The target was a bacterial protein of the methylmalonyl-CoA mutase family, possibly a single domain of it. Its site was a largely hydrophobic surface of helices, strands and loops, with several charged side chains among the nonpolar ones.

Target sequence: MKKYKKILLAKMGLDCHDTGIVTMAQLLRDAGFEVIYLGLHNTPEKVLRIAQDEDVSVIGISFLSGQHLVQMKKLMDLINQSQDKFIVLAGGVIPKEDIPKLLNLGVARVFGPGTMSSEIAGFIQGTL

The starting design was an 87-residue minibinder: SEEERRRRAAIELLAQVMFIMVLLADDEDRPAHVRVAARWIKNFPDPKEAVRELRRRIEDELEELGYDDEIRDWSRDFFDELEELFQ

This is the structural model for those sequences.
């Protein structure tokens, strides 16, 4: 019996060309989830504050510039200091050797880079 | 081929989305999730194989990451129901 169907998605990085997280948000919304997409330039502090304010169940963070270990550690430290519980997911360009390190920080799942375009979204949703 | 690359990319995206569905869903949600997933998969040239591929990926991930029987049972029921739609 699930109480929460709200998901927070954010990028922590500078790459504005990766649309995979936007496509994921669209598919999750199609499935009935409420998805809050924060876009670019998010800090761990901002992400936690909004996740608390919106009472989300899942925090999904996409990384592109190699800051994933530092930024995720900051976020997980902040979450551990709070009394809230979140399912935290990581995605983006993450070296295979860093996946166990993220999992050890408490990340529930690490996704590789998505090759996401409007073409793939259209294929899945039947608009192509 | 380009078609095979697009199919593999779509499978990868759907596996990510469905993993989130499995983590967050409950019994009341499963029929709706099955219907939505069926809408996504019906456009594949090989829907039955696509569902089997997605099932294998999700079940392998849940086992590898150590998820409990409750989540794995929900996932099994979800994919059993989804597979029935593409017989």
């Amino acid at each position: 019996m699930k109480k929460y169907k709200k998901i927070l998605l954010a990028k922590m990085g500078l790459d504005c060309h990766d649309t995979g997280i936007v496509t994921m948000a669209q598919l999750l919304r199609d499935a009935g989830f409420e998805v809050i997409y924060l876009g670019l330039h998010n800090t761990p502090e901002k992400v936690l504050r909004i996740a608390q304010d919106e009472d989300v169940s899942v925090i999904g963070i996409s990384f592109l510039s190699g800051q994933h270990l530092v930024q995720m550690k900051k976020l997980m430290d902040l979450i551990n200091q709070s009394q809230d519980k979140f399912i935290v997911l990581a995605g983006g360009v993450i070296p295979k050797e860093d996946i166990p390190k993220l999992l050890n920080l408490g990340v529930a799942r690490v996704f590789g880079p998505g090759t996401m375009s409007s073409e793939i979204a259209g294929f899945i949703q039947g608009t192509l | 081929s380009e078609e095979e690359r697009r199919r593999r990319a779509a499978i990868e995206l759907l596996a990510q989305v469905m993993f989130i569905m499995v983590l967050l869903a409950d019994d009341e949600d499963r029929p709706a999730h099955v219907r939505v997933a069926a809408r996504w998969i019906k456009n594949f040239p090989d829907p039955k194989e696509a569902v089997r591929e997605l099932r294998r990926r999700i079940e392998d991930e849940l086992e590898e990451l150590g998820y409990d029987d409750e989540i794995r049972d929900w996932s099994r029921d979800f994919f059993d129901e989804l597979e029935e739609l593409f017989q």

Every structure and every effect on binding described here came from computation rather than experiment.

At the start, the binder's first helix lay across target M24, L27, L28 and I124. Its second helix reached target K5, A31 and F33, and its third met target L103 and R109.

The first trial made the swap M21Y, and the binder was predicted to bind the target less readily. In the first helix, M21 had rested against target F33. Tyrosine kept that contact and hydrogen-bonded to the backbone of target A31, but binder L24 lost target I7 and V58. The larger ring may have disturbed neighbouring packing.

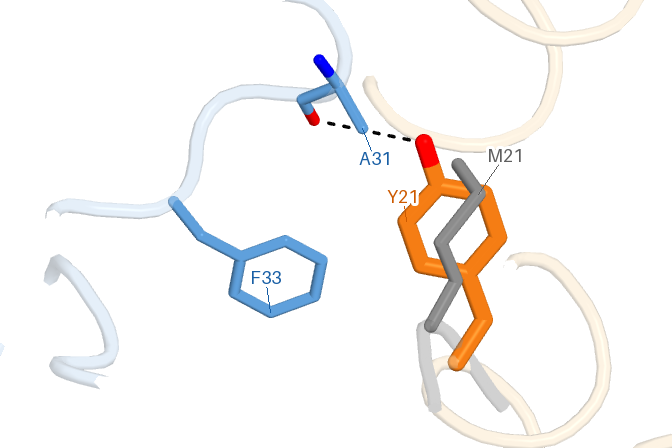
M21Y beside target A31 and F33, with the old side chain gray, the new one orange and target residues blue. These views use one predicted model apiece and draw its polar contacts as dashes; the description keeps to bonds found in a majority of the models.

Incorporating H33R in the second helix was not expected to alter affinity. Arginine lay against target F33 as histidine had, and its charge found no partner. The starting design stayed in place.

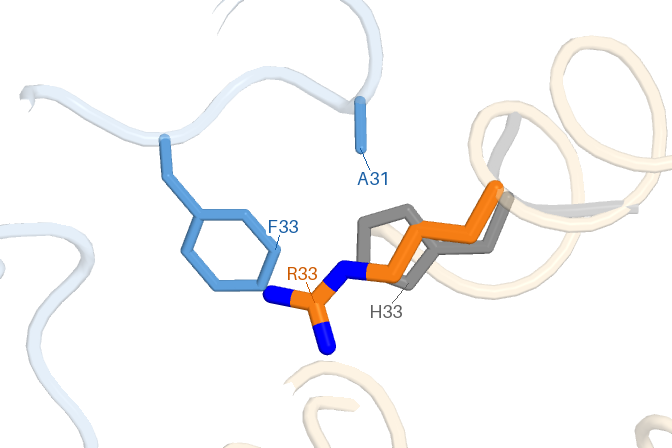
H33R with target A31 and F33.

In our computational screen, L14V, Q16F and N43E together were predicted to leave binding about the same. Binder position 14 traded target I124 for F123, the ring at 16 added target L89, and loop residue E43 met target F123. Binder A10 and L13 lost target I124, so gains and losses may have cancelled.

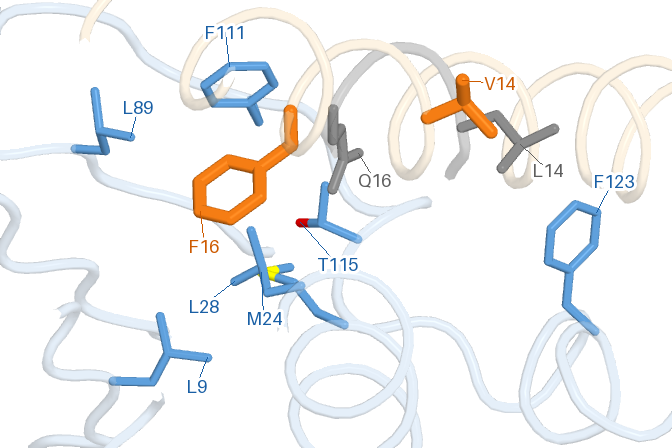
Q16F and L14V with target M24, L89, F111 and F123.

With L13R and F19P, the binder was predicted to bind far less readily. No reliable placement on the target emerged. Binder L13 had sat among target M24, L27, M116 and I124, and binder F19 against target R109. Burying a charge and putting proline inside a helix were both plausible causes, which this trial could not separate.

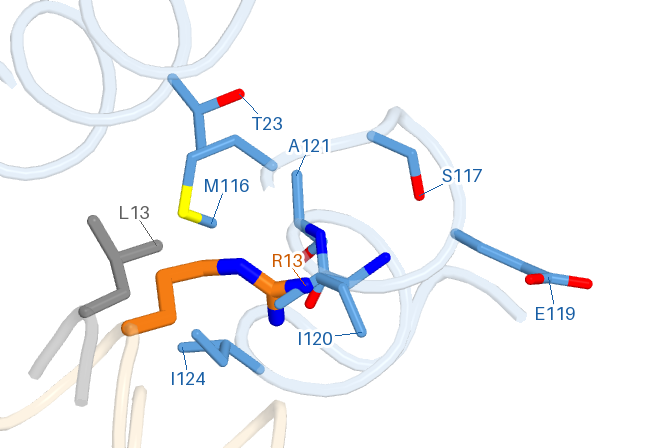
L13R laid onto the earlier design's pose, near target T23, M116, I120 and I124.

Incorporating L23I, L24M and W40F made little difference to predicted affinity. Binder position 23 kept target I87, methionine at 24 added target K5, and phenylalanine at 40 added target D30 and Q125. Touching more residues did not in itself improve the design, and the swaps were dropped.

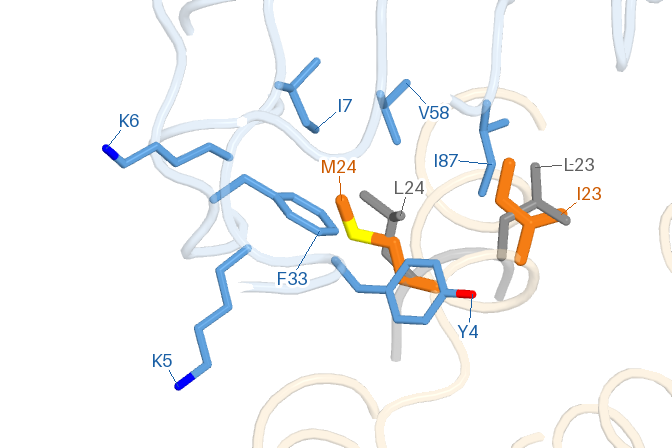
L24M and L23I with target K5, I7, F33, V58 and I87.

The pair E12N and Q16T was predicted to strengthen binding. In the first helix, E12 had lacked a steady contact, and N12 only grazed target R109. Binder T16 kept glutamine's contacts with target M24 and F111 and added a hydrogen bond to target R109. Threonine's methyl and hydroxyl groups may suit this mixed surface, although neither swap was tested alone. This became the best design so far.

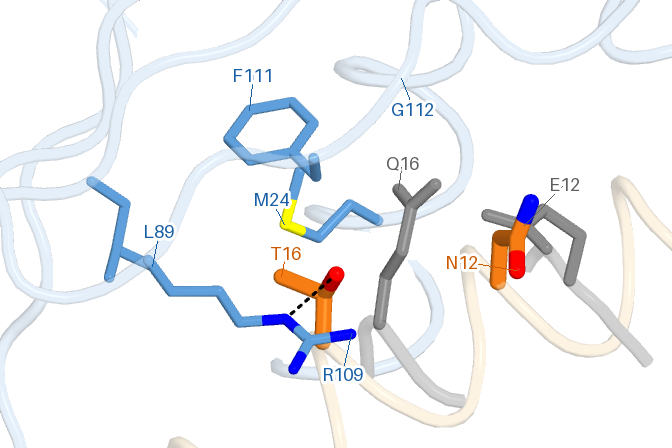
Q16T and E12N with target M24, R109 and F111.

Given R6I, H33F and E64R, the binder was predicted to bind more readily. Binder position 6 still met target E119 and F123, and binder position 33 still met target A31 and F33, both now with more hydrophobic side chains. In the third helix, R64 hydrogen-bonded to the backbone of target A108, whereas E64 had had no steady partner. Any of these could have helped, and all were carried forward.

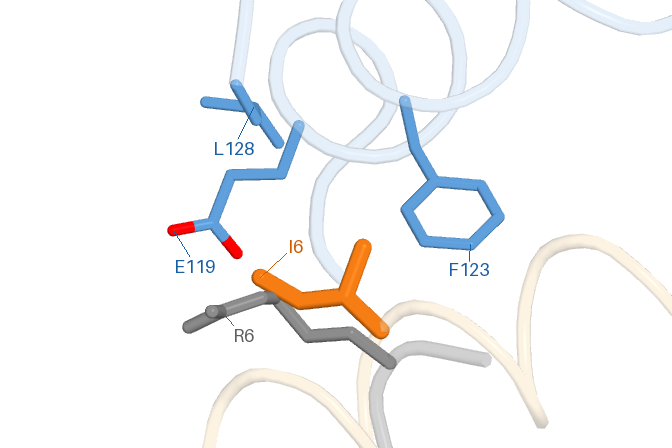
R6I with target E119, F123 and L128.

Incorporating L65I was expected to leave affinity much as it was. Both side chains touched target A108 from the third helix, suggesting little sensitivity to branching there. Leucine stayed.

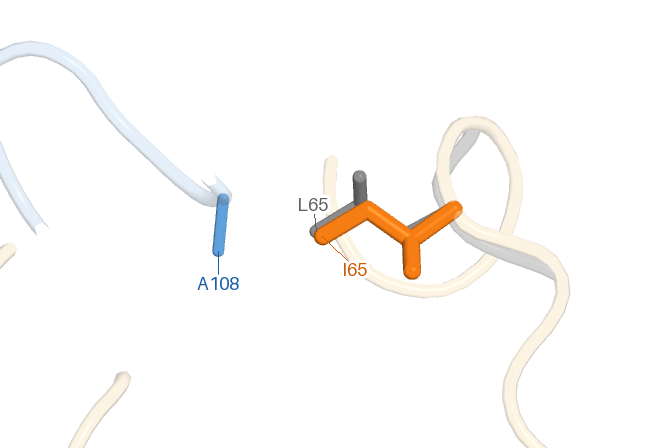
L65I with target A108.

In the screen, W40F alone was predicted to weaken binding. In the second helix, tryptophan had covered target L27, A31 and I124. Phenylalanine exchanged target A31 for D30, and binder R5 lost its salt bridge to target E119. The broader ring probably covered this patch better. The earlier neutral trial containing W40F had a different background and companion swaps, which may have masked the cost.

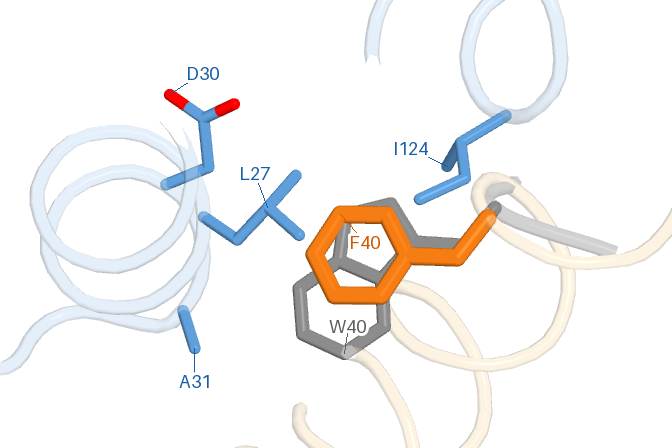
W40F with target L27, D30, A31 and I124.

Carrying N43K, the binder was predicted to bind as before. The loop asparagine had hydrogen-bonded to the backbone of target I124 and touched target G126, while lysine simply leaned on I124. That hydrogen bond appeared dispensable here, but the swap offered no gain and was not kept.

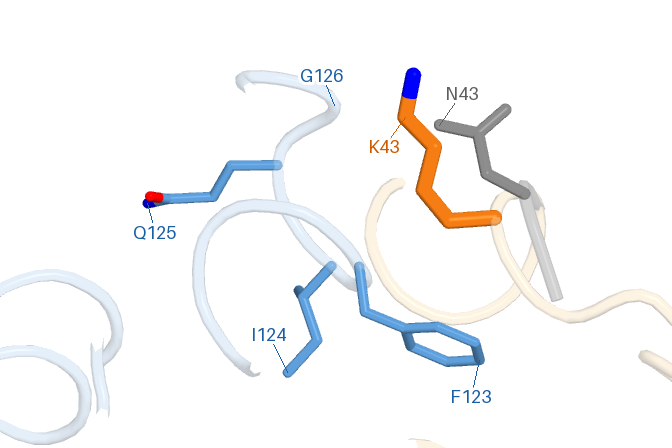
N43K with target F123, I124, Q125 and G126.

Incorporating F19Y, A25W and N43Y was expected to reduce affinity sharply. The complex could not be modelled with confidence, so the new contacts were unknown. Binder F19 had lain against target L89, A108 and R109, binder A25 had had no steady contact, and binder N43 had bonded to the target backbone. A buried hydroxyl at 19 or bulky rings in the loops might have interfered.

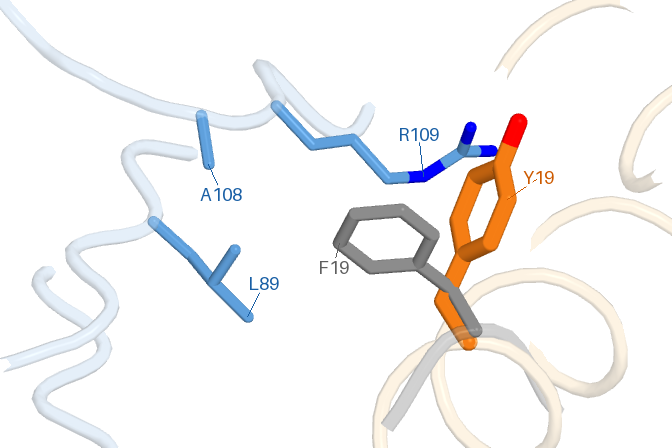
F19Y laid onto the earlier design's pose, with target L89, A108 and R109.

The combination of L14D, F19K and D29E was predicted to weaken binding greatly. Again no dependable pose was found. The first two swaps put charges where nonpolar side chains had met target I124 and L89, and the third lengthened the salt-bridge partner of target K5. The cost of stripping water from the new charges was a likely, though unisolated, cause.

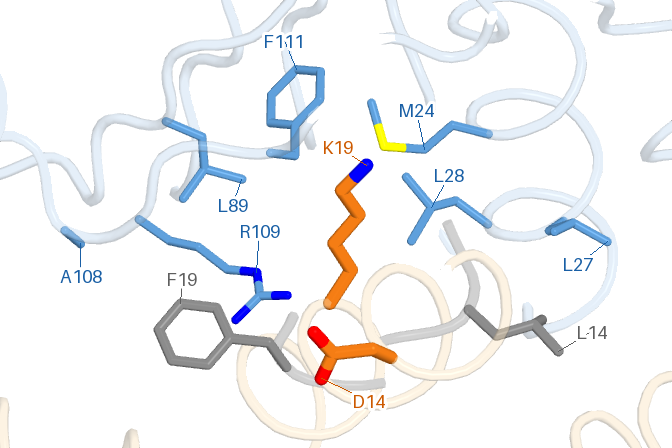
F19K and L14D laid onto the earlier design's pose, with target L27, L89, A108 and R109.

With L65K, the binder was predicted to bind about as readily as the best design so far. Lysine replaced leucine's packing against target A108 with a hydrogen bond to its backbone, while binder F19 lost touch with that residue. The exchange seemed even, and leucine was retained.

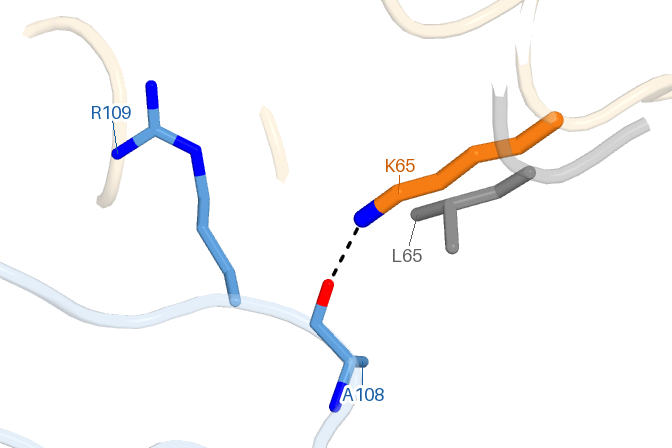
L65K with target A108 and R109.

Incorporating V17A, A25I and L65I caused a large drop in predicted affinity. In the first helix, V17 had nestled among target M24, L27 and L28, whereas alanine scarcely reached M24 and L28. Binder I25 gained target F33, and binder I65 only brushed target A108. Since L65I alone had been neutral, lost packing at 17 was a reasonable suspect, though A25I could not be excluded.

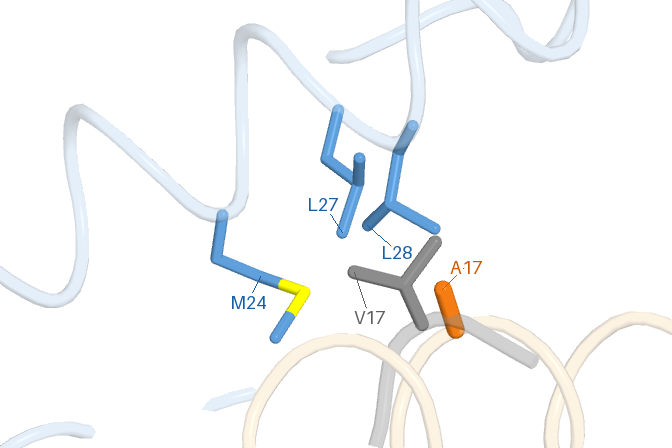
V17A with target M24, L27 and L28.

In the screen, E61D was predicted to strengthen binding. Both acids formed a salt bridge from the third helix to target R109, and binder M21 gained a contact with target A31. The shorter aspartate may have held the bridge with less loss of flexibility, but the contacts did not settle the reason. The swap joined the best design so far.

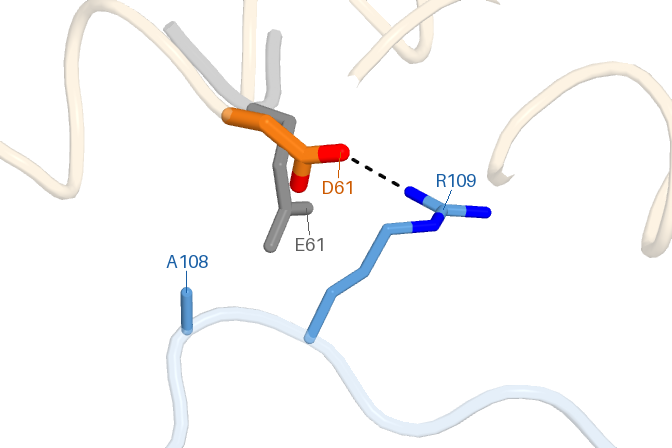
E61D with target A108 and R109.

After D26M, the binder was predicted to bind much less readily. The loop aspartate had only skirted target K2 and K5, and methionine made no steady contact. Binder D29 lost its salt bridge to target K5, binder I20 lost target F33, and binder L24 shifted partners. The aspartate may have shaped the loop or complemented the nearby lysines despite its sparse contacts.

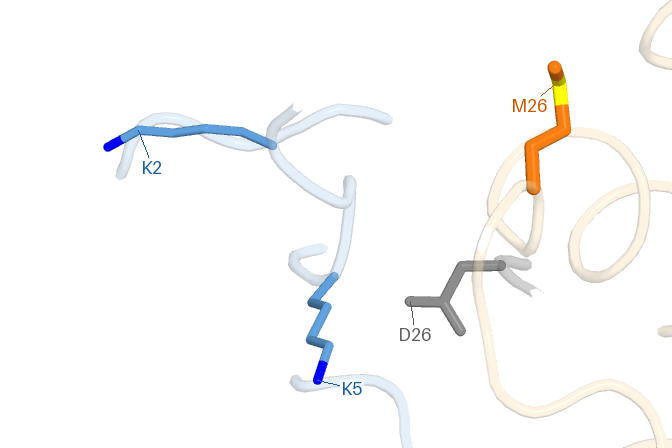
D26M with target K2 and K5.

Incorporating E3D, I20L and N43E was expected to reduce affinity. Binder position 3 lost only a glancing contact with target F123. Binder I20 had fitted among target I7, L28, F33, V58 and L89, and leucine lost I7 and F33. Binder E43 gave up backbone hydrogen bonds to target I124 and Q125. As some earlier changes at 43 had been tolerated, shape at 20 seemed the likelier cause.

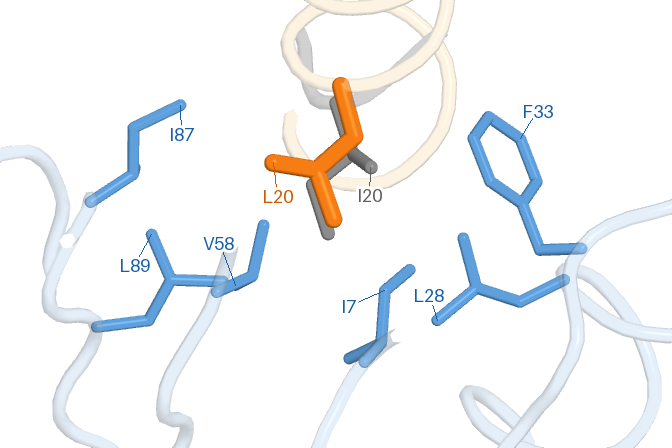
I20L with target I7, L28, F33, V58 and L89.

Together, I6N, E28Y and W40F were predicted to weaken binding. Binder position 6 left target E119, F123 and L128 for I120, and binder position 28 had no steady contact either way. The ring at 40 exchanged target I124 for D30. This agreed with the result for W40F alone, although the polar swap at 6 may also have contributed.

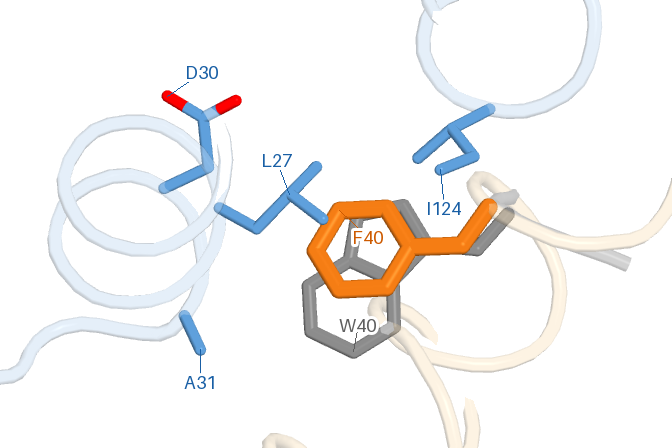
W40F with target L27, D30, A31 and I124.

The best design overall carried R6I, E12N, Q16T, H33F, E61D and E64R. It had a confidently modelled interface and was predicted to bind far better than the start.

Final sequence: SEEERIRRAAINLLATVMFIMVLLADDEDRPAFVRVAARWIKNFPDPKEAVRELRRRIEDDLERLGYDDEIRDWSRDFFDELEELFQ

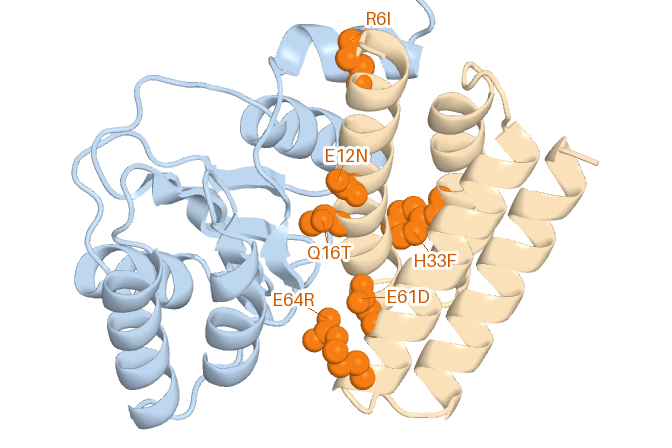
The final complex, with the target pale blue, the binder pale orange and side chains that differ from the start as orange spheres.

The predictions favored a binder whose first helix presented a hydrophobic face, with L13, L14, V17, F19, I20 and M21 covering target M24, L27, L28, F33, L89 and I124. Beside it, they preferred tryptophan to phenylalanine at binder position 40, over target L27 and I124. Nonpolar I6 and F33 in the binder also belonged to an improving combination.

Among polar contacts, the clearest preference was for aspartate at binder position 61, paired with target R109, and for keeping binder D26 near target K5, which binder D29 bridged. Hydrogen bonds from binder T16 to target R109 and from binder R64 to the backbone of target A108 accompanied gains, though only within grouped swaps. Binder positions 43 and 65 tolerated some variation.

The predictions argued against tyrosine at binder position 21 and methionine at 26. With less certainty, because the swaps came in groups, they also disfavored charges or proline on the binder's hydrophobic face, a smaller side chain at 17, altered branching at 20 and added bulk at 25.